The target is the host attachment protein of a Bdellovibrionales bacterium, or possibly one domain of it: MLEKLTWVVVADESQAKVFSYLHLHKGLDFKTCLAFPEGQDKIHEFTTERPTRKNYTQTHKHTSAGEVDVEHQLSQQFAKEVAEYLDQARTAKKFEELVIIAPPKFLGDLRAKLSTGTAKVVKATINKELTHAPTEEVMKQVEAL

The starting antibody Fv, numbered sequentially along each chain, is: VH: QVQLVQSGAEVKKPGSSVKVSCKASGGSINKFFLSWVRQAPGQGLEWMGWIYAKRGIKNYAQKFQGRVIITADESSNTAYMELNSLKSEDTAVYYCAKLLGGFVLMTPDGPGKIEDIWGQGTMVTVSS VL: DIVLTQTPLSLPVSLGDQASISCRSSQSVLHLGVFNMLHWYLQKPGQSPKLLIYKASNRASGVPDRFSGSGSGTDFTLKISRVEAEDLGVYFCSQSTYYLRYTFGAGTKLELK

Computed backbone of the complex, before any changes:
Amino acid sequence: MLEKLTWVVVADESQAKVFSYLHLHKGLDFKTCLAFPEGQDKIHEFTTERPTRKNYTQTHKHTSAGEVDVEHQLSQQFAKEVAEYLDQARTAKKFEELVIIAPPKFLGDLRAKLSTGTAKVVKATINKELTHAPTEEVMKQVEAL
Amino acid sequence: QVQLVQSGAEVKKPGSSVKVSCKASGGSINKFFLSWVRQAPGQGLEWMGWIYAKRGIKNYAQKFQGRVIITADESSNTAYMELNSLKSEDTAVYYCAKLLGGFVLMTPDGPGKIEDIWGQGTMVTVSS
Amino acid sequence: DIVLTQTPLSLPVSLGDQASISCRSSQSVLHLGVFNMLHWYLQKPGQSPKLLIYKASNRASGVPDRFSGSGSGTDFTLKISRVEAEDLGVYFCSQSTYYLRYTFGAGTKLELK
Repeated sequence: MLEKLTWVVVADESQAKVFSYLHLHKGLDFKTCLAFPEGQDKIHEFTTERPTRKNYTQTHKHTSAGEVDVEHQLSQQFAKEVAEYLDQARTAKKFEELVIIAPPKFLGDLRAKLSTGTAKVVKATINKELTHAPTEEVMKQVEAL
Repeated sequence: QVQLVQSGAEVKKPGSSVKVSCKASGGSINKFFLSWVRQAPGQGLEWMGWIYAKRGIKNYAQKFQGRVIITADESSNTAYMELNSLKSEDTAVYYCAKLLGGFVLMTPDGPGKIEDIWGQGTMVTVSS
Repeated sequence: DIVLTQTPLSLPVSLGDQASISCRSSQSVLHLGVFNMLHWYLQKPGQSPKLLIYKASNRASGVPDRFSGSGSGTDFTLKISRVEAEDLGVYFCSQSTYYLRYTFGAGTKLELK
């Protein structure tokens, strides 16, 4: 039976880690990371212990609605960048099957932006945020499929 | 390799506006975040905002919100920064730049291609 | 916004001295658990800033190895092992962001005593 080259993408709104998985060798080989660090969940901003006033300069906040629109638009653009990367890699025959591990919202956004050809080779999806997990945890999830 | 070339120096009166251009060559302005950064004489650098021209997405520093307008023209591969209601404190060199950051490809052997690119700067003098 | 505090603001040296410049960030700039998004520039009079060190410790192309960067999270240092005349100018740290805000330190002027 021919071994199919599988890519595993572990992603959230701020990064997409890309691994290759060869079923015969049962290992993940890191290929690249597409990053958008400012796409991190804003929950870290809720827990800050800093004074409300900046140490060095004061800031004037004139509109927060525009900032929310920008963050949403850039998050959607990041999902597009990931989808385009995967489509180019599929077209260049870098993989035959795809596994996507991402939290539900980002997984939906990413899948909506995949080309028809790339969507057809998605073997499985896992609705988990594992971008901070060790590679061993990722491999365990992939092998449980 | 992207290069950024800016329009020439300007002298303006208080209350007027200035529009500085930044023409890209060697790459499309649709492929990166183009920032505007200014530096008053003898002072530090202040980021003013950026445009991501592919989607028309813009972001402005709080200090300049309401006075700065950043635009891009795809057909001429040129970005523009317009600063309104000029004051003497707006006397500065204005740079366009492709700063580090944005959507990046990272490998375990180090970063990918590093492109930190600045225009030559445009002196804007605001005086009576 | 992330505030970058540089010390000292003025650093008088003799040629051949070691120089050390500090940059402290009001919040961690360690992104994705691995990347310190803190950069160092040199600006000479009449010139655009030139990148020296990116991501805390990586020398940009053509930068001599007498320049080194170190630190993580909130505290960063630029060192020049032996100052040469061409190293004189103003040094800035900056942090890069994708959403809203690039910020810069106030600068450190490296000048002859």

Every structure and every effect on binding described here comes from computation, not experiment.

Round 1 makes heavy Phe103→Leu and light Thr97→Arg. The phenylalanine, in CDR-H3, lies against target Phe36, Gln77, Phe78 and Glu81, while the threonine, in CDR-L3, only grazes target Glu38. With both changes in place, the binder is predicted to fall far short of the starting design, which remains the baseline. No reliable pose emerges. Losing an aromatic ring beside the target's phenylalanines is a plausible cause, though the changes cannot be separated.

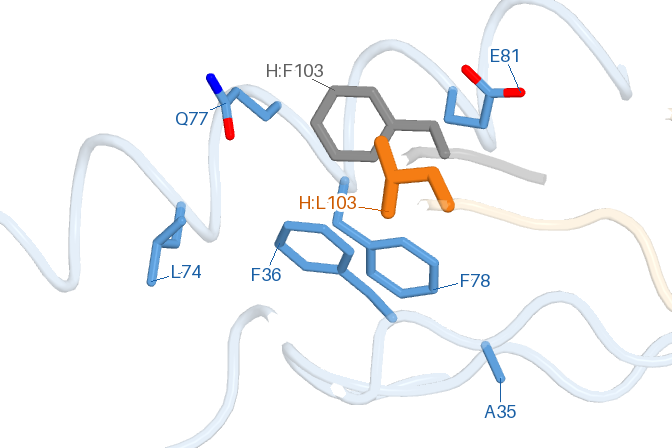
Heavy Phe103→Leu near target Phe36 and Phe78, with the old side chain gray, the new one orange and target residues blue. Dashes in these pictures mark polar contacts in a single prediction; some don't hold up in repeat predictions, and the text doesn't count them.

Round 2 combines heavy Tyr52→Ile with heavy Phe103→Gly. Besides the Phe103 ring, this removes a CDR-H2 tyrosine that rests on target Gln77 and hydrogen-bonds to Glu81. The pair renders the binder far less sticky in the prediction, and its placement is uncertain. Isoleucine cannot make the tyrosine's hydrogen bond and glycine has no side chain to pack, so either could be responsible.

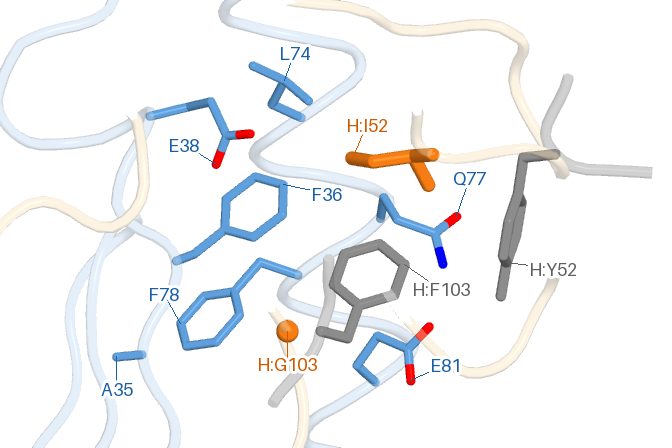
Heavy Phe103→Gly and Tyr52→Ile, with target Phe36, Gln77, Phe78 and Glu81.

Round 3 tries heavy Arg55→Leu and Ile57→Tyr in CDR-H2. The arginine hydrogen-bonds to target Gln77 but sits near the similarly charged Lys80, and the isoleucine contacts target Gln73 and Leu74. Against the baseline, the changes sharply lower predicted affinity and leave no dependable pose. Leucine cannot serve as a polar partner, and tyrosine may be too bulky against the target helix.

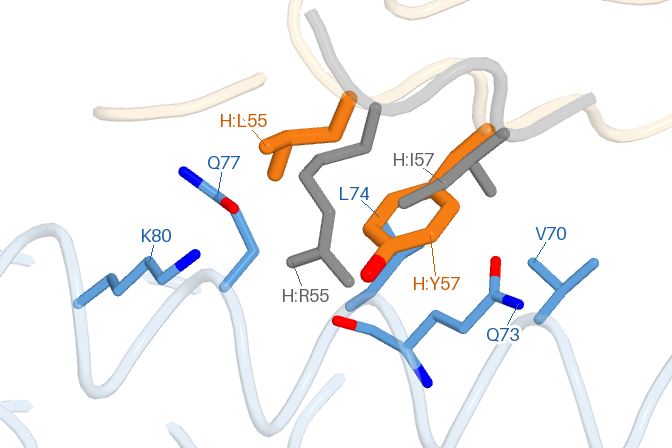
Heavy Ile57→Tyr and Arg55→Leu laid onto the earlier pose, with target Gln73, Leu74, Gln77 and Lys80.

Round 4 makes only light Leu100→Ser, at a CDR-L3 position with no consistent target contact. With serine in place, the binder is predicted to underperform the baseline badly, and it finds no settled pose. The contacts do not explain this, although the leucine may support the shape of its loop.

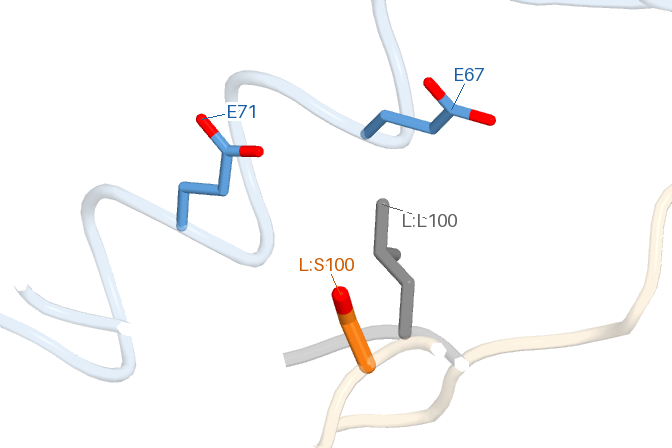
Light Leu100→Ser laid onto the earlier pose, with target Glu67 and Glu71.

Round 5 tests heavy Phe103→Arg alone, replacing the ring that lies against target Phe36 and Phe78. The change leaves the modelled binder much less sticky, with no trustworthy pose. Although target Glu81 is close enough to suggest a salt bridge, a flexible, charged side chain probably suits these aromatic neighbours poorly.

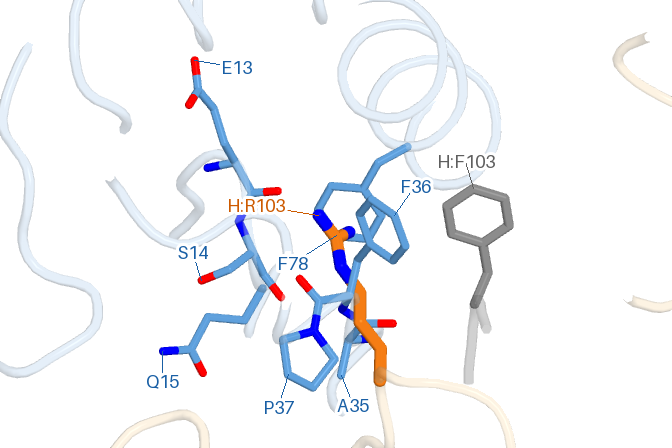
Heavy Phe103→Arg laid onto the earlier pose, with target Ala35, Phe36, Pro37 and Phe78.

Round 6 pairs heavy Lys58→Arg with light Tyr98→Arg. The lysine, in CDR-H2, merely brushes target Val70, as the CDR-L3 tyrosine does target Glu38. Together the changes raise predicted affinity, and this design becomes the baseline. Both arginines remain marginal contacts. Elsewhere, light His31 hydrogen-bonds to target Gln40 and light Arg101 meets target Glu67, although light Asp1 also nears that like charge. Added positive charge may suit this acidic surface, but neither change can be credited alone.

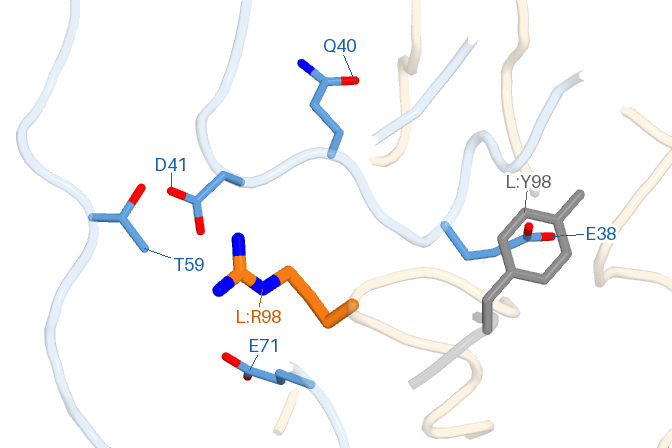
Light Tyr98→Arg, with the old binder laid onto the new pose, near target Glu38, Gln40 and Asp41.

Round 7 makes heavy Arg55→Ser. In the current baseline, the arginine's only notable feature is its closeness to positively charged target Lys80. With serine there, the binder is predicted to outperform the baseline, and the change is carried forward. Serine hydrogen-bonds to target Gln77, while some contacts elsewhere lapse, including that of light His31 with target Gln40. The likely benefit is a polar partnership without repulsion. Leucine in round 3 also removed the charge, but it offered no hydrogen bond and came with a second change.

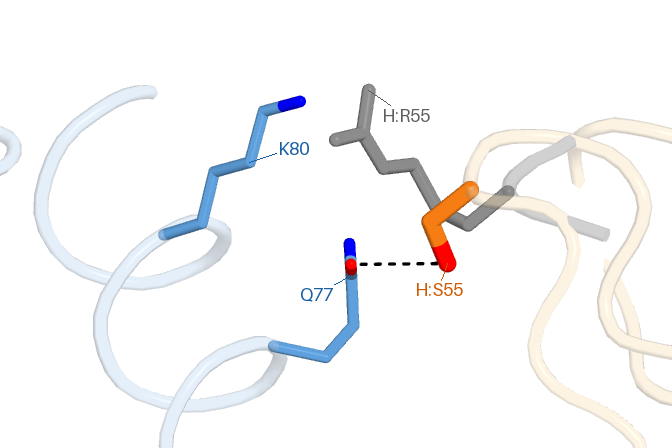
Heavy Arg55→Ser, with target Gln77 and Lys80.

Round 8 brings heavy Tyr52→His, light Leu32→Ile and light Leu100→Asp. Tyr52 hydrogen-bonds to target Glu81. Leu32, in CDR-L1, contacts target Pro37 and Gln40, and Leu100 by now rests on target Phe36 and Glu38. The trio makes the binder far less sticky in the prediction. In a shifted pose, heavy His52 keeps target Gln77 but loses Glu81, light Ile32 moves to target His132, and light Asp100 only skims target Glu67. The lost hydrogen bond and an acid placed near acids are both plausible costs.

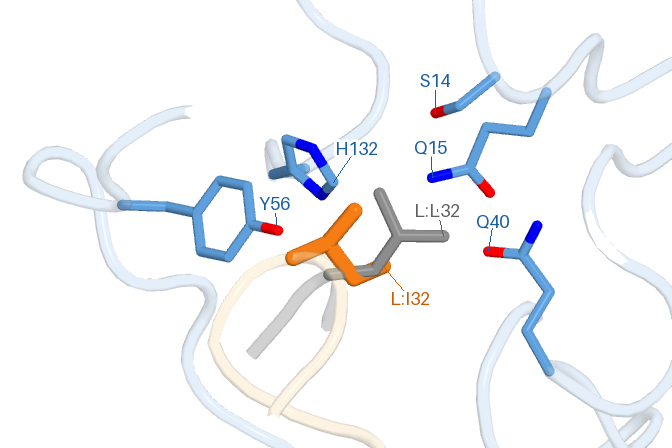
Light Leu32→Ile, with the old binder laid onto the new pose, near target Gln15, Gln40 and His132.

Round 9 makes light Leu32→Gly, removing a side chain that lies on target Pro37 and Gln40 at a position whose backbone also hydrogen-bonds to Gln40. The change keeps predicted affinity at about baseline and is not retained. Glycine hardly reaches target Ile43, but light His31 now contacts target Gln40 and light Arg98 forms a salt bridge with target Asp41. These gains may offset the loss, making the leucine dispensable.

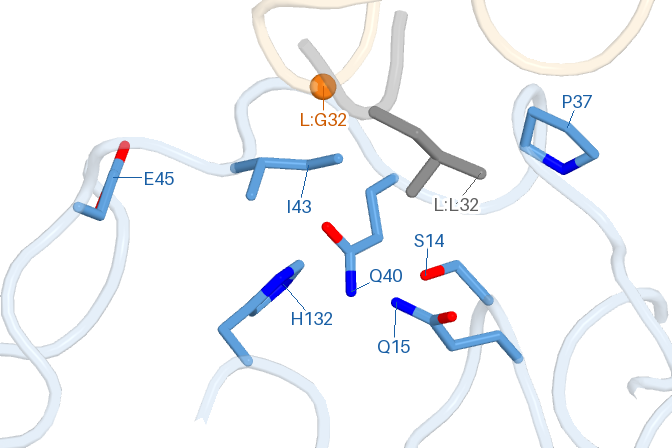
Light Leu32→Gly, with target Pro37, Gln40 and Ile43.

Round 10 introduces heavy Val104→Thr, heavy Leu105→Ile and light Leu30→Ile. In CDR-H3, Val104 pairs backbone to backbone with target Ala35, and Leu105 lies on target Thr32, Leu34 and Tyr85. Leu30, in CDR-L1, has no lasting contact. With all three in place, the binder is predicted to beat the baseline and replaces it.

Heavy Thr104 keeps the pairing and adds a side-chain hydrogen bond to the Ala35 backbone. Heavy Ile105 keeps the leucine's partners, and light Ile30 stays clear of the target. As the pose shifts, heavy Gly102 trades its hydrogen bond to target Glu38 for one to the Pro37 backbone. Threonine and isoleucine both favor extended conformations, which may help CDR-H3 lie along the target strand, though no change is isolated.

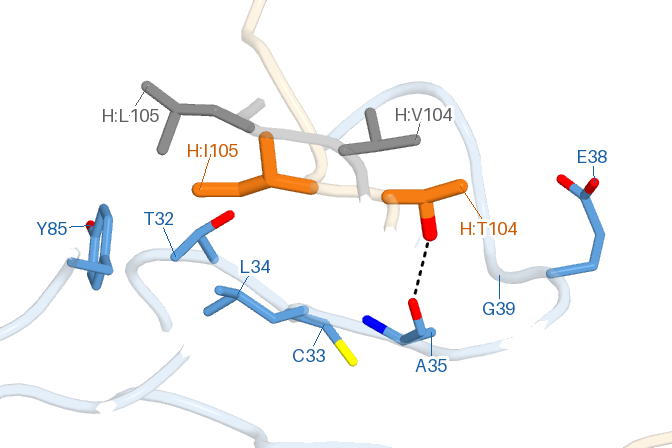
Heavy Leu105→Ile and Val104→Thr, with target Thr32, Leu34, Ala35 and Tyr85.

Round 11 combines heavy Lys54→Arg with heavy Phe103→Leu. The CDR-H2 lysine forms salt bridges with target Glu81 and Glu84, and the phenylalanine still spans target Phe36, Gln77, Phe78 and Glu81. These changes render the modelled binder much less sticky. Arginine preserves the salt bridges, whereas leucine picks up target Leu34 but loses Phe36 and Gln77. The pose moves, and heavy Thr107 gives up its backbone bonds to target Asp41 and Ile43. The missing ring is the likelier cause.

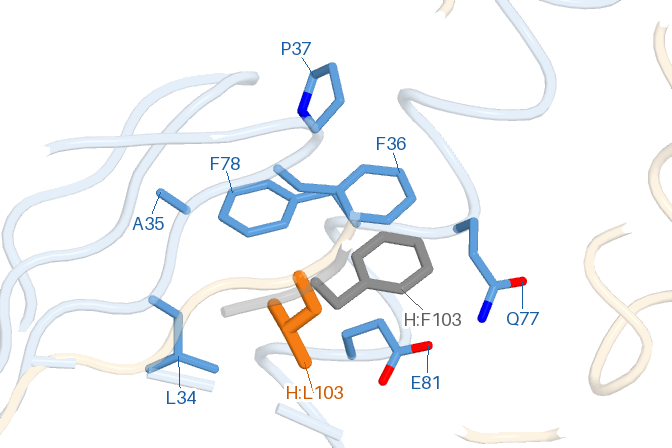
Heavy Phe103→Leu, with target Leu34, Phe36, Gln77 and Phe78.

Round 12 makes heavy Gly101→Ile, light Ser96→Gly and light Tyr99→His. Gly101, in CDR-H3, and Ser96, in CDR-L3, both graze target Pro37, while the CDR-L3 tyrosine lies against target Glu71 and Leu74. Relative to the baseline, the set lowers predicted affinity. Histidine only brushes Glu71, isoleucine adds no real packing, and the new glycine makes no steady contact. The pose shifts and heavy Gly102 loses its bond to target Pro37. The smaller ring may cover the helix less well, or the bulkier position 101 may disturb CDR-H3.

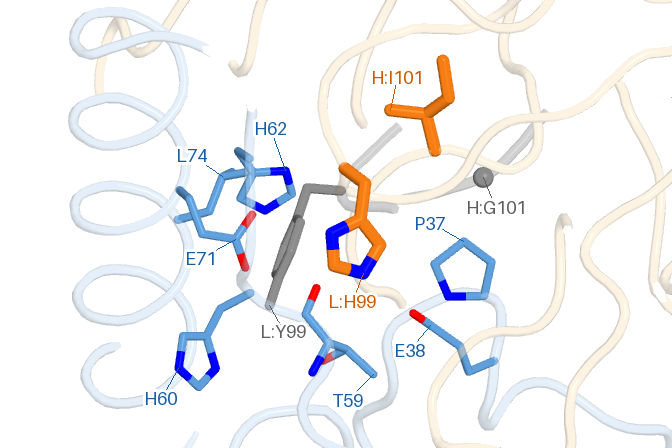
Light Tyr99→His and heavy Gly101→Ile, with target Pro37, Glu38, Glu71 and Leu74.

Round 13 isolates heavy Phe103→Ile, at the position between target Phe36, Gln77, Phe78 and Glu81. With isoleucine in place, the binder is predicted to trail the baseline by a wide margin. The new side chain retains these partners except Gln77, but the pose shifts and heavy Thr104 loses its side-chain bond to target Ala35. Hydrophobicity alone appears insufficient. The flat ring probably both fills the site and positions the residues that follow it.

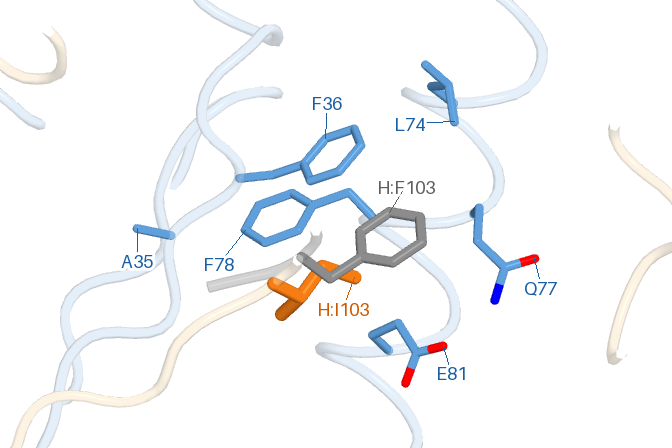
Heavy Phe103→Ile, with target Phe36, Gln77, Phe78 and Glu81.

Round 14 tries heavy Gly102→Phe, heavy Asp109→Asn and light Tyr99→Asn. Gly102 bonds to the backbone of target Pro37, Asp109 in CDR-H3 grazes target Lys42, and Tyr99 covers target Glu71 and Leu74. The combination leaves the binder far less sticky by prediction. In the altered pose, heavy Phe102 lacks the backbone bond and gains little packing, heavy Asn109 has no regular partner, and light Asn99 keeps only Leu74. A large side chain may prevent the close approach that glycine allows, though the lost tyrosine could also contribute.

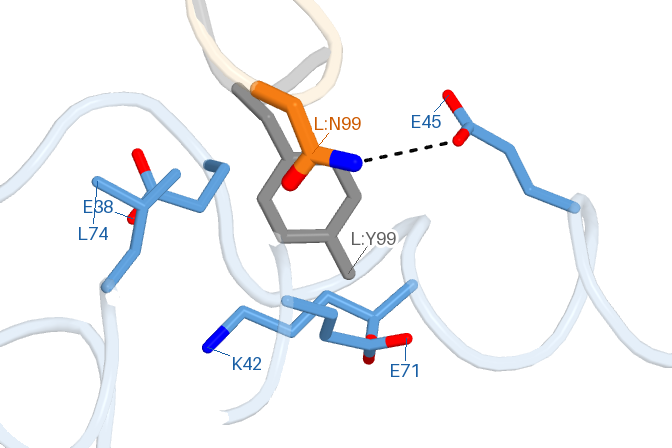
Light Tyr99→Asn, with the old binder laid onto the new pose, near target Glu71 and Leu74.

Round 15 joins heavy Asn59→Val, heavy Phe103→Ile and light Tyr99→Gln. The CDR-H2 asparagine rests on target Val70, the phenylalanine on the Phe36 and Phe78 patch, and the tyrosine on Glu71 and Leu74. Measured against the baseline, predicted affinity drops steeply. Valine keeps Val70, isoleucine again misses target Gln77, and glutamine makes only glancing contacts as the pose shifts. Phe103→Ile alone already brings a large predicted loss, so little can be inferred about the other changes.

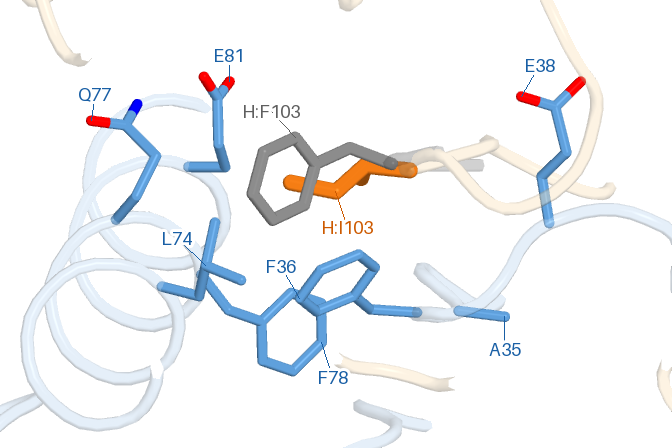
Heavy Phe103→Ile, with target Phe36, Leu74, Gln77 and Phe78.

Round 16 makes heavy Thr104→Ser, heavy Ile114→Phe and light Tyr99→Ala. Thr104 bonds to target Ala35 through both backbone and side chain, Ile114 in CDR-H3 skims target Asp41, and Tyr99 lies on target Glu71 and Leu74. With these in place, the binder is predicted to underperform the baseline. Phenylalanine gains packing on target Glu38 and Asp41, but serine keeps only the backbone bond to Ala35 and alanine scarcely reaches the helix. Those losses probably outweigh the gain.

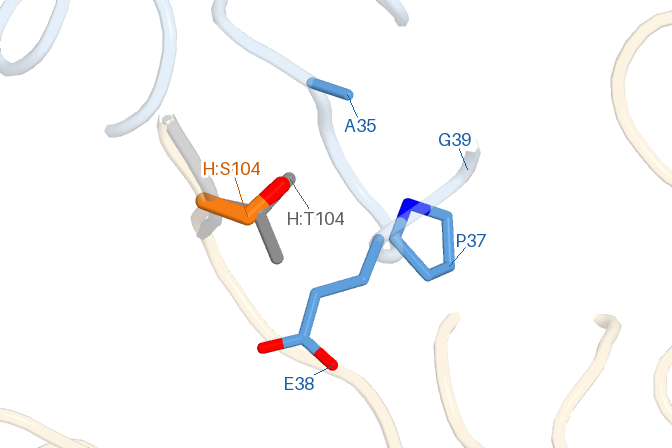
Heavy Thr104→Ser, with target Ala35, Pro37 and Glu38.

The best design is therefore that of round 10, predicted to bind far better than the start and modelled with a confident interface. It carries heavy Arg55→Ser, Lys58→Arg, Val104→Thr and Leu105→Ile, with light Leu30→Ile and Tyr98→Arg.

Its sequence is: VH: QVQLVQSGAEVKKPGSSVKVSCKASGGSINKFFLSWVRQAPGQGLEWMGWIYAKSGIRNYAQKFQGRVIITADESSNTAYMELNSLKSEDTAVYYCAKLLGGFTIMTPDGPGKIEDIWGQGTMVTVSS VL: DIVLTQTPLSLPVSLGDQASISCRSSQSVIHLGVFNMLHWYLQKPGQSPKLLIYKASNRASGVPDRFSGSGSGTDFTLKISRVEAEDLGVYFCSQSTRYLRYTFGAGTKLELK

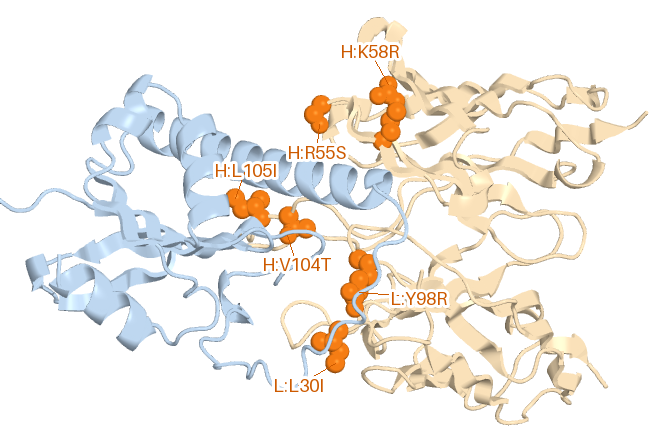
The whole final complex, with the target pale blue, the binder pale orange and the side chains that differ from the start as orange spheres.

For this target, the predictions favor a CDR-H3 that runs along the strand and loop from Thr32 to Ile43, held by backbone hydrogen bonds. Its clearest requirement is phenylalanine at heavy 103, against target Phe36 and Phe78. Around it, the best design has glycine at heavy 102, threonine at 104 bonding to target Ala35, isoleucine at 105 against target Leu34 and Tyr85, and a widely contacting methionine at 106.

Along the target helix, the favored arrangement has heavy Tyr52 hydrogen-bonding to Glu81, a positive side chain at heavy 54 for Glu81 and Glu84, and a small, neutral, polar one at heavy 55 for Gln77. Heavy Phe33, Trp50 and Ile57 and light Tyr99 cover target Leu74. Every design lacking that light-chain tyrosine fares worse, though always alongside other changes. Light Lys55 and Arg101 supply positive partners for target Glu38 and Glu67, while light Leu32 appears expendable.

The predictions argue against aliphatic or charged replacements for heavy Phe103, a positive charge beside target Lys80, and small polar or acidic substitutes for light Leu100, which ends up against target Phe36 and Pro37.